Researcher: The target is a Sel1 repeat family protein from Nitrospiraceae, possibly just one domain, and the site is mostly helical, with some loop residues. The binder is a nanobody, numbered sequentially along its chain rather than by an antibody scheme.

Target: MPQDYVQARQWYEKAAIQGDESAQYNLGLLYANGWGVPQDYVQARQWFEKAAVQRDAKAQHSLGLLYAKGQGVSQDFVQAYMWYSLAIANGEKEGAIIRDALVKRMTPAQIAEAQKRAREWKPKTNAQRPTP

Starting nanobody: QVQLQESGGGLVQAGGSLRLSCAASGSLFNLLYMDWDRQAPGKQRELVATILIYDVTKYADSVKGRFTISRDNAKNTVYLQMNSLKPEDTAVYYCNAAILIGGSRRRNYWGQGTQVTVSS

Folding the sequences together gives this model.
Amino acid sequence: MPQDYVQARQWYEKAAIQGDESAQYNLGLLYANGWGVPQDYVQARQWFEKAAVQRDAKAQHSLGLLYAKGQGVSQDFVQAYMWYSLAIANGEKEGAIIRDALVKRMTPAQIAEAQKRAREWKPKTNAQRPTP
Amino acid sequence: QVQLQESGGGLVQAGGSLRLSCAASGSLFNLLYMDWDRQAPGKQRELVATILIYDVTKYADSVKGRFTISRDNAKNTVYLQMNSLKPEDTAVYYCNAAILIGGSRRRNYWGQGTQVTVSS
Repeated sequence: MPQDYVQARQWYEKAAIQGDESAQYNLGLLYANGWGVPQDYVQARQWFEKAAVQRDAKAQHSLGLLYAKGQGVSQDFVQAYMWYSLAIANGEKEGAIIRDALVKRMTPAQIAEAQKRAREWKPKTNAQRPTP
Repeated sequence: QVQLQESGGGLVQAGGSLRLSCAASGSLFNLLYMDWDRQAPGKQRELVATILIYDVTKYADSVKGRFTISRDNAKNTVYLQMNSLKPEDTAVYYCNAAILIGGSRRRNYWGQGTQVTVSS
């Protein structure tokens, strides 16, 4: 089990450095759980963020969790709600359970701000990929 | 990757109280909620109480006002305080954790259960 995670980390790291969002998400999970590496929520957030800006819905949900819990980043319910909402829109529909529960911790002004940020959010694209 | 261990069951007289504990370990990062379910002999397993990560709780009608689910996040432990117990509460009580695994999918992990017996 632990040896399998070390091999998985090495594989994900190679693909993640090359921009593979699924590998970035999985590497973030390894750091969040301490599988094959010491647990490190800062590293987890950084890898989840790289995948989340590429619309990886699992990474968007996980980034929301980090903001809601204040792990690897200062707690921020507005950011958490925004990332959950983006994840739900991109296919993580079970995440609605968690986002709707978060509302009990938020003011109407915070919810409105988070909804606005979700509507205005755009994926980060630094350069167009070369076309054949 | 999630292990759950229930404890706190036992024999109690009607009207009595018990507190069940569910200690969770492993990969809890993508946890959606934890449940207490119960199964009486010859009956189907039924949901008793749910707690989400922001302490939002839900209860079966049969236990409202008598049972309280709570969480200690520092210990990764969920509790079920059972008051005013009745013989019909006799069952094996199971802890369950639902983990989001992507693509609108979730995986449930179950403990081995703890017996609660309420005598008349």

Modeller: The structures and all effects on binding are computed predictions, not measurements.

Researcher: Take F29S with S104G. In CDR1, F29 rests against target A32, F48, S62, L65 and L66; in CDR3, S104 touches target K93 and shares a backbone hydrogen bond with G91. Will this mutant bind worse?

Modeller: Yes, far worse in prediction, with no reliable placement. Serine probably leaves a hydrophobic pocket empty, though the mutations aren't separated.

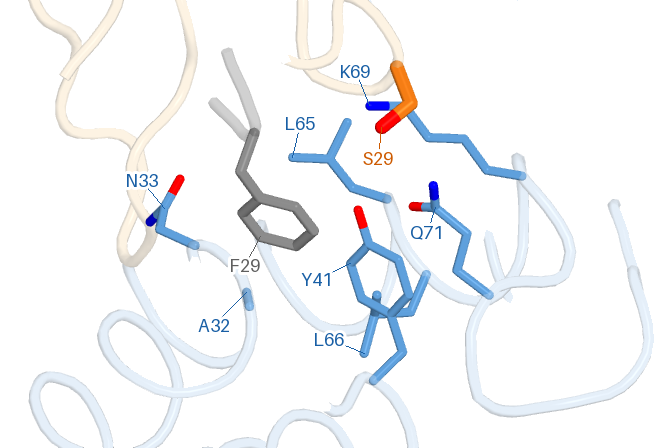
F29S on the earlier pose near target A32, L65 and L66, with the old side chain gray, the new orange and the target blue. These views use one predicted model apiece and draw its polar contacts as dashes; a bond that most other predictions lack is treated as absent in the text.

Researcher: Next are I101R and G102R in CDR3. I101 has no consistent contact, and G102 grazes target K58 and E92. Better, worse or the same?

Modeller: Worse, as modelled. Neither arginine finds a steady partner, and binder G103 and S104 lose their backbone hydrogen bonds, suggesting a disturbed loop.

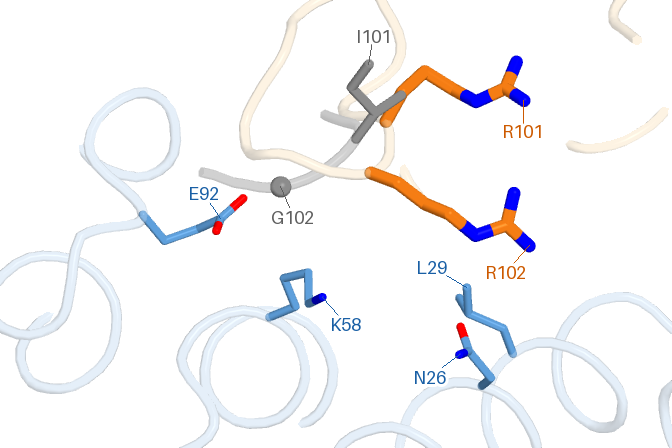
I101R and G102R with target K58 and E92.

Researcher: Now S27K and Y54V. In CDR1, S27 touches target W35; in CDR2, Y54 contacts target A68, I98, A101 and L102 and hydrogen-bonds to Y84. Tighter or looser?

Modeller: Predicted tighter, so this becomes the baseline. K27 still touches target W35, while V54 meets I98 and L102 and makes a backbone hydrogen bond to R105. A smaller residue may seat CDR2 better, but either mutation could be responsible.

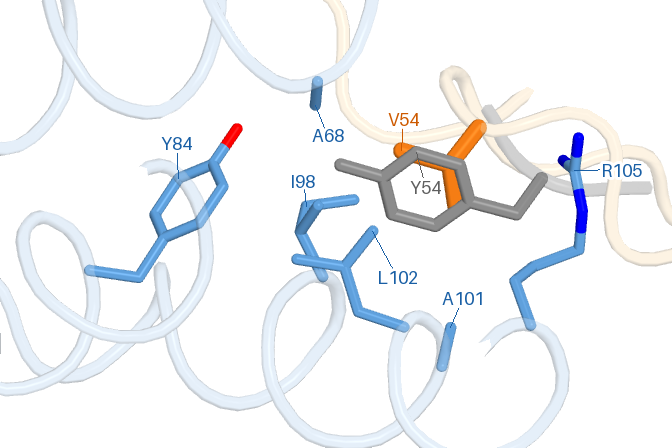
Y54V with target I98, L102 and R105.

Researcher: L32 in CDR1 leans on target I98, and D55 in CDR2 has no regular partner. Do L32I and D55T strengthen, weaken or preserve binding?

Modeller: They weaken it greatly, by this estimate, leaving no dependable pose. Both branch close to the backbone, which might strain the loops.

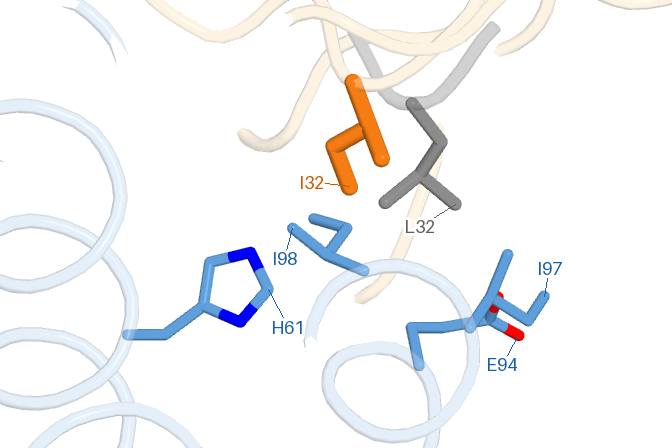
L32I with target I97 and I98.

Researcher: Consider D55I, at that same uncontacted position, with G103Y, where the backbone hydrogen-bonds to target E92. Is the target held more firmly?

Modeller: No, much less firmly in prediction, and the placement is uncertain. Tyrosine may not fit the turn, or D55 may support CDR2's shape.

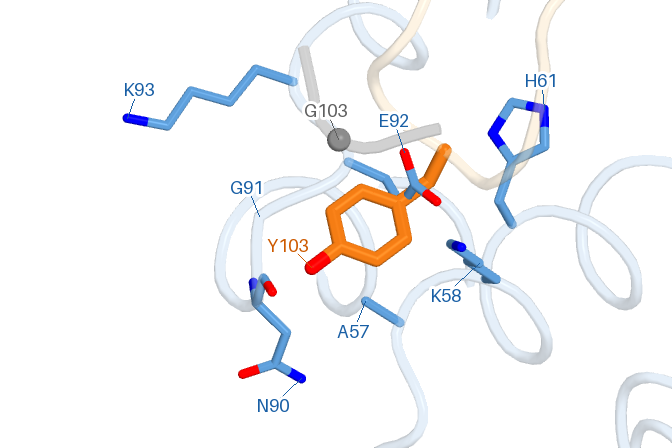
G103Y on the earlier pose near target G91, E92 and K93.

Researcher: I53 in CDR2 sits against target L65, K69 and I98. Would I53Y be worth keeping?

Modeller: No, predicted binding falls sharply, without a convincing pose. The ring is probably too large for the space between those helices.

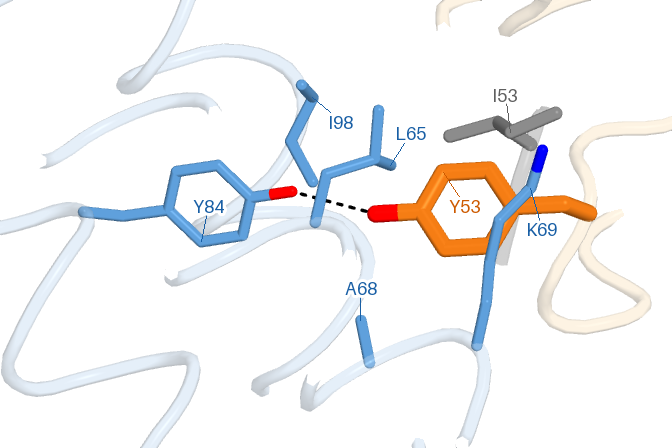
I53Y with target L65, K69 and I98.

Researcher: K27 touches target W35, and S104 touches target K93. Will K27W with S104P bind worse?

Modeller: Yes, it is predicted worse. W27 keeps that contact, but P104 only brushes target G91 and E94. Proline may constrain the loop unfavorably.

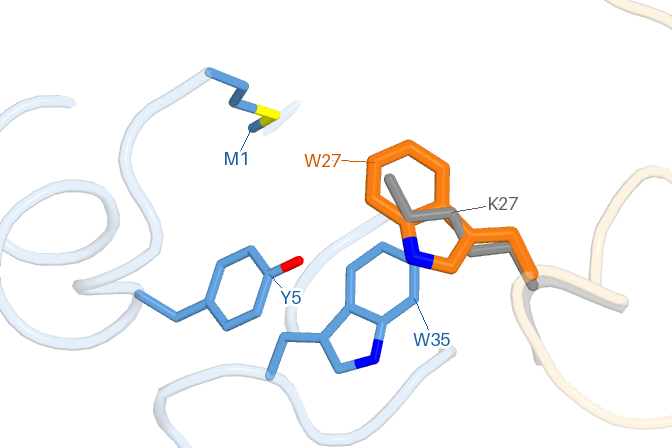
K27W with target Y5 and W35.

Researcher: F29 now also reaches target L29 within its pocket. Is F29E better, worse or the same?

Modeller: Far worse, as computed, with no trustworthy pose. Burying a charge among hydrophobic residues is the likely cost.

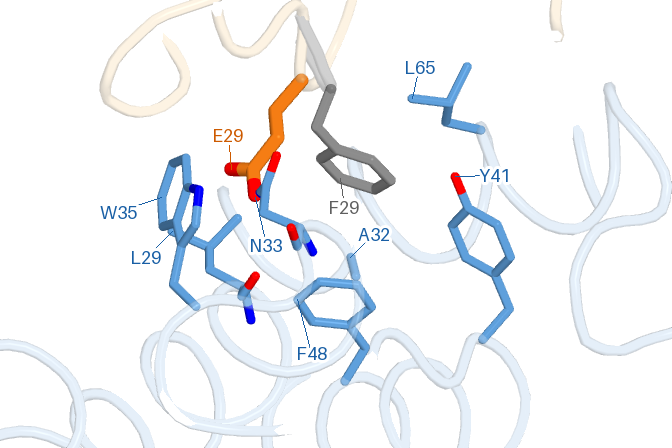
F29E on the earlier pose near target L29, F48 and L65.

Researcher: Try F29Y in that pocket with L100V in CDR3, where leucine contacts target H61 and E94. Tighter or looser?

Modeller: Much looser, in prediction. Y29 keeps the pocket contacts and hydrogen-bonds to the backbone of target S62, while V100 hardly reaches H61, E92 and E94. Burying the hydroxyl, shortening residue 100 or both could be costly.

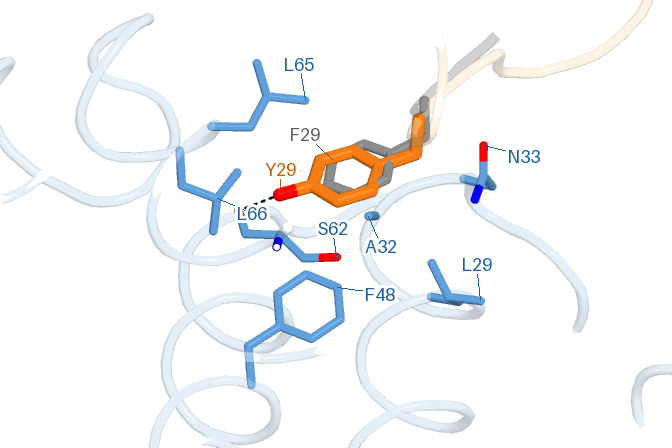
F29Y with target F48, S62 and L66.

Researcher: Does L100F, replacing the same leucine beside target H61 and E94, strengthen, weaken or preserve binding?

Modeller: It strengthens it, by this estimate, and joins the baseline. F100 covers target K58 and E92 as well, so the broad ring probably fills this surface better. Binder F29 also gains target Y41, although K27 leaves target W35.

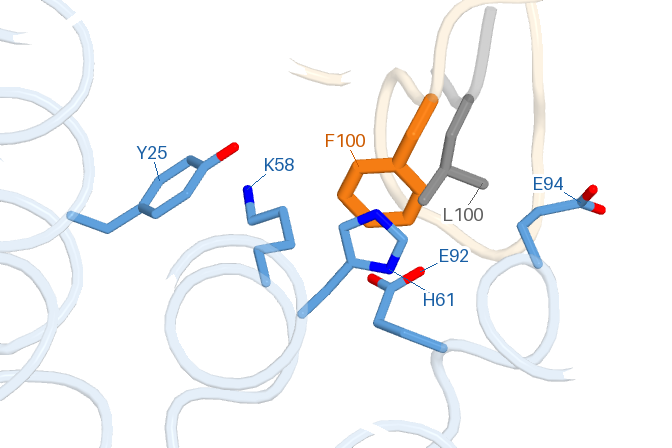
L100F with target K58, H61, E92 and E94.

Researcher: Y33 in CDR1 lies on target I97; S104 now hydrogen-bonds to target G91 and E92 and touches K93. Do Y33E and S104D give a firmer hold?

Modeller: No, the modelled hold is less firm. E33 scarcely reaches target I97. D104 makes hydrogen bonds but sits near the acidic target E92 and E94, so repulsion and lost packing are both plausible.

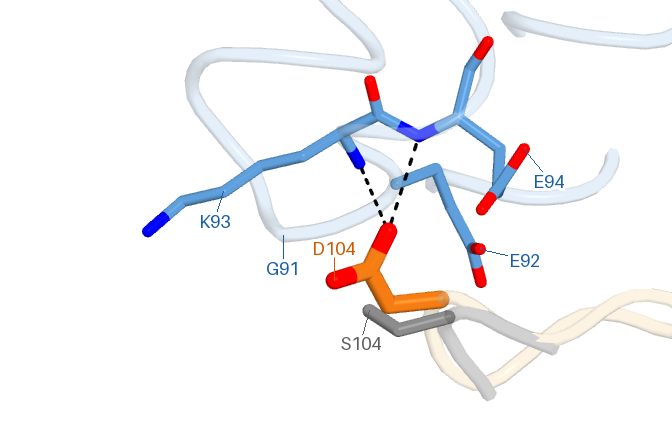
S104D with target E92, K93 and E94.

Researcher: K27 now skims target N33 and Q39, while F100 covers target K58, H61, E92 and E94. Are K27Y and F100Y worth keeping?

Modeller: Not especially; predicted binding barely changes, so the baseline stays. Y27 reaches target W35, and Y100 hydrogen-bonds to E92 but loses K58. Gains and losses may cancel.

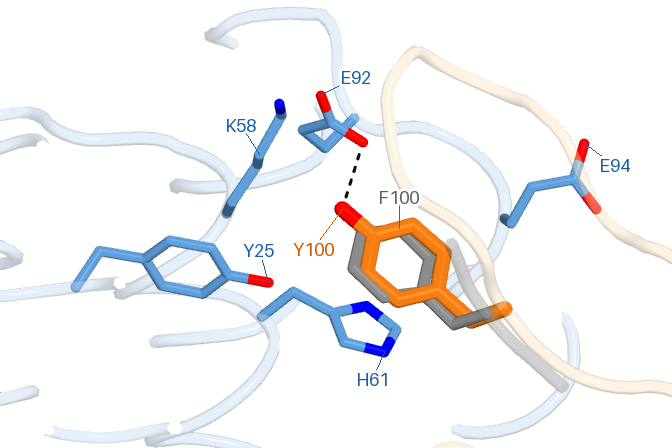
F100Y with target K58, H61 and E92.

Researcher: N30 in CDR1 hydrogen-bonds to target S62. Will N30M bind worse?

Modeller: Yes, worse in prediction. Methionine loses that bond and only grazes target H61, S62 and L65, suggesting that a short polar residue fits better.

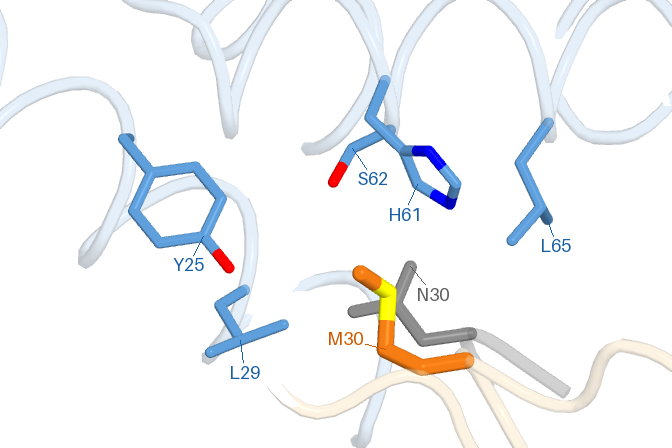
N30M with target H61, S62 and L65.

Researcher: And is N30K, at the same spot beside target S62, better, worse or the same?

Modeller: Far worse, as modelled, despite a hydrogen bond to target Y25. Both substitutions cost binder L32 and F100 some packing, so longer side chains may displace the loops; lysine also brings a charge.

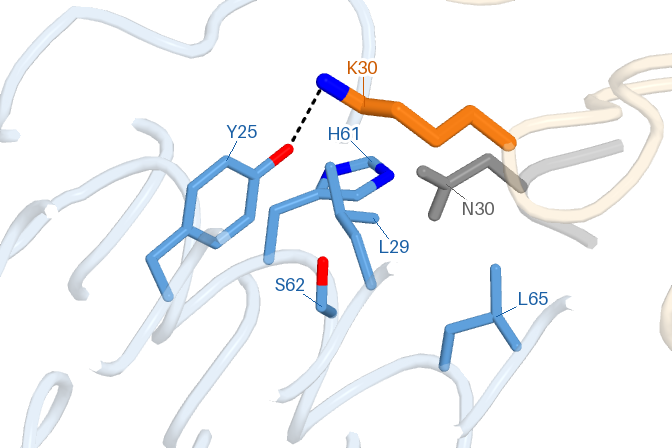
N30K with target Y25, H61 and S62.

Researcher: L52 in CDR2 contacts target I97 and I98, and S104 adjoins target G91, E92 and K93. Is L52Y with S104G tighter or looser?

Modeller: Predicted tighter, and both enter the baseline. Y52 spans target I97 and A101, G104 keeps the backbone hydrogen bond to E92, and binder V56 and R106 gain packing against target R105 and I97, respectively. Neither mutation is isolated, but the earlier loss with S104G now points more toward F29S.

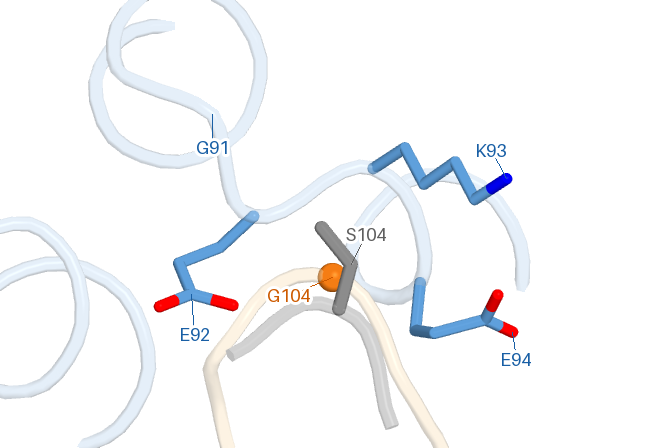
S104G with target G91, E92 and K93.

Researcher: L32 touches target I97 and I98; V54 touches target A101 and L102 and hydrogen-bonds to R105 through its backbone. Do L32M and V54W strengthen, weaken or preserve binding?

Modeller: They weaken it greatly, by this estimate. W54 adds target A68, Y84 and I98, while M32 trades I97 for E94 and binder R106 also loses I97. Crowding is possible, but the contacts don't clearly explain so large a drop.

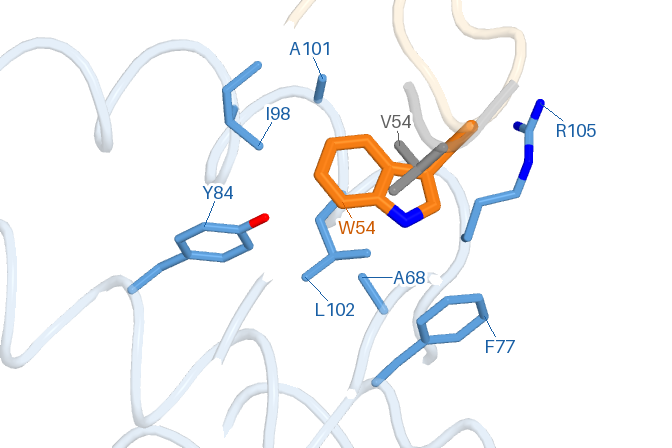
V54W with target A68, Y84, I98 and L102.

Researcher: Which design is best overall, and what does this target want?

Modeller: The best carries S27K, L52Y, Y54V, L100F and S104G. Its predicted binding is far better than the start's, with a confidently modelled interface.

Final nanobody: QVQLQESGGGLVQAGGSLRLSCAASGKLFNLLYMDWDRQAPGKQRELVATIYIVDVTKYADSVKGRFTISRDNAKNTVYLQMNSLKPEDTAVYYCNAAIFIGGGRRRNYWGQGTQVTVSS

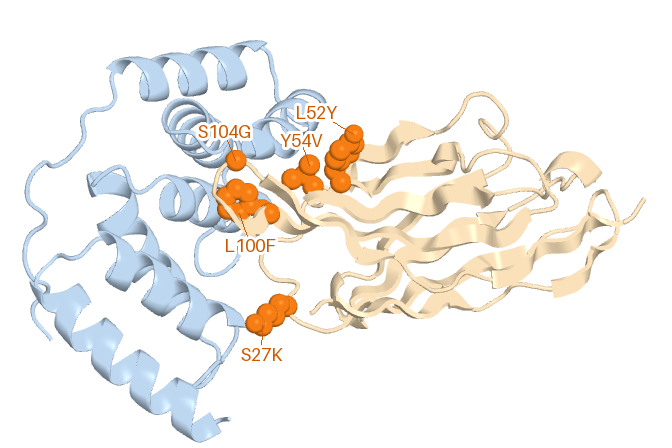
The final complex, with the target pale blue, the binder pale orange and the changed side chains as orange spheres.

Modeller: The predictions favor phenylalanine at binder position 29, in the pocket around target F48, L65 and L66, with a short polar asparagine at 30. They favor an aromatic ring at 100, over target H61 and E92. Binder L32, Y33, Y52, I53 and a compact V54 supply hydrophobic cover for the helix bearing target I97 to L102. Glycines at 103 and 104 offer backbone hydrogen bonds to target E92, and binder R106 forms a salt bridge with target E94.

The clearest things to avoid, according to single mutations, are a negative charge at binder 29, long side chains at 30 and a bulky ring at 53. Paired mutations argue more tentatively against large rings at 54, bulk at 101 to 103, acid or proline at 104, and replacing L32 or D55.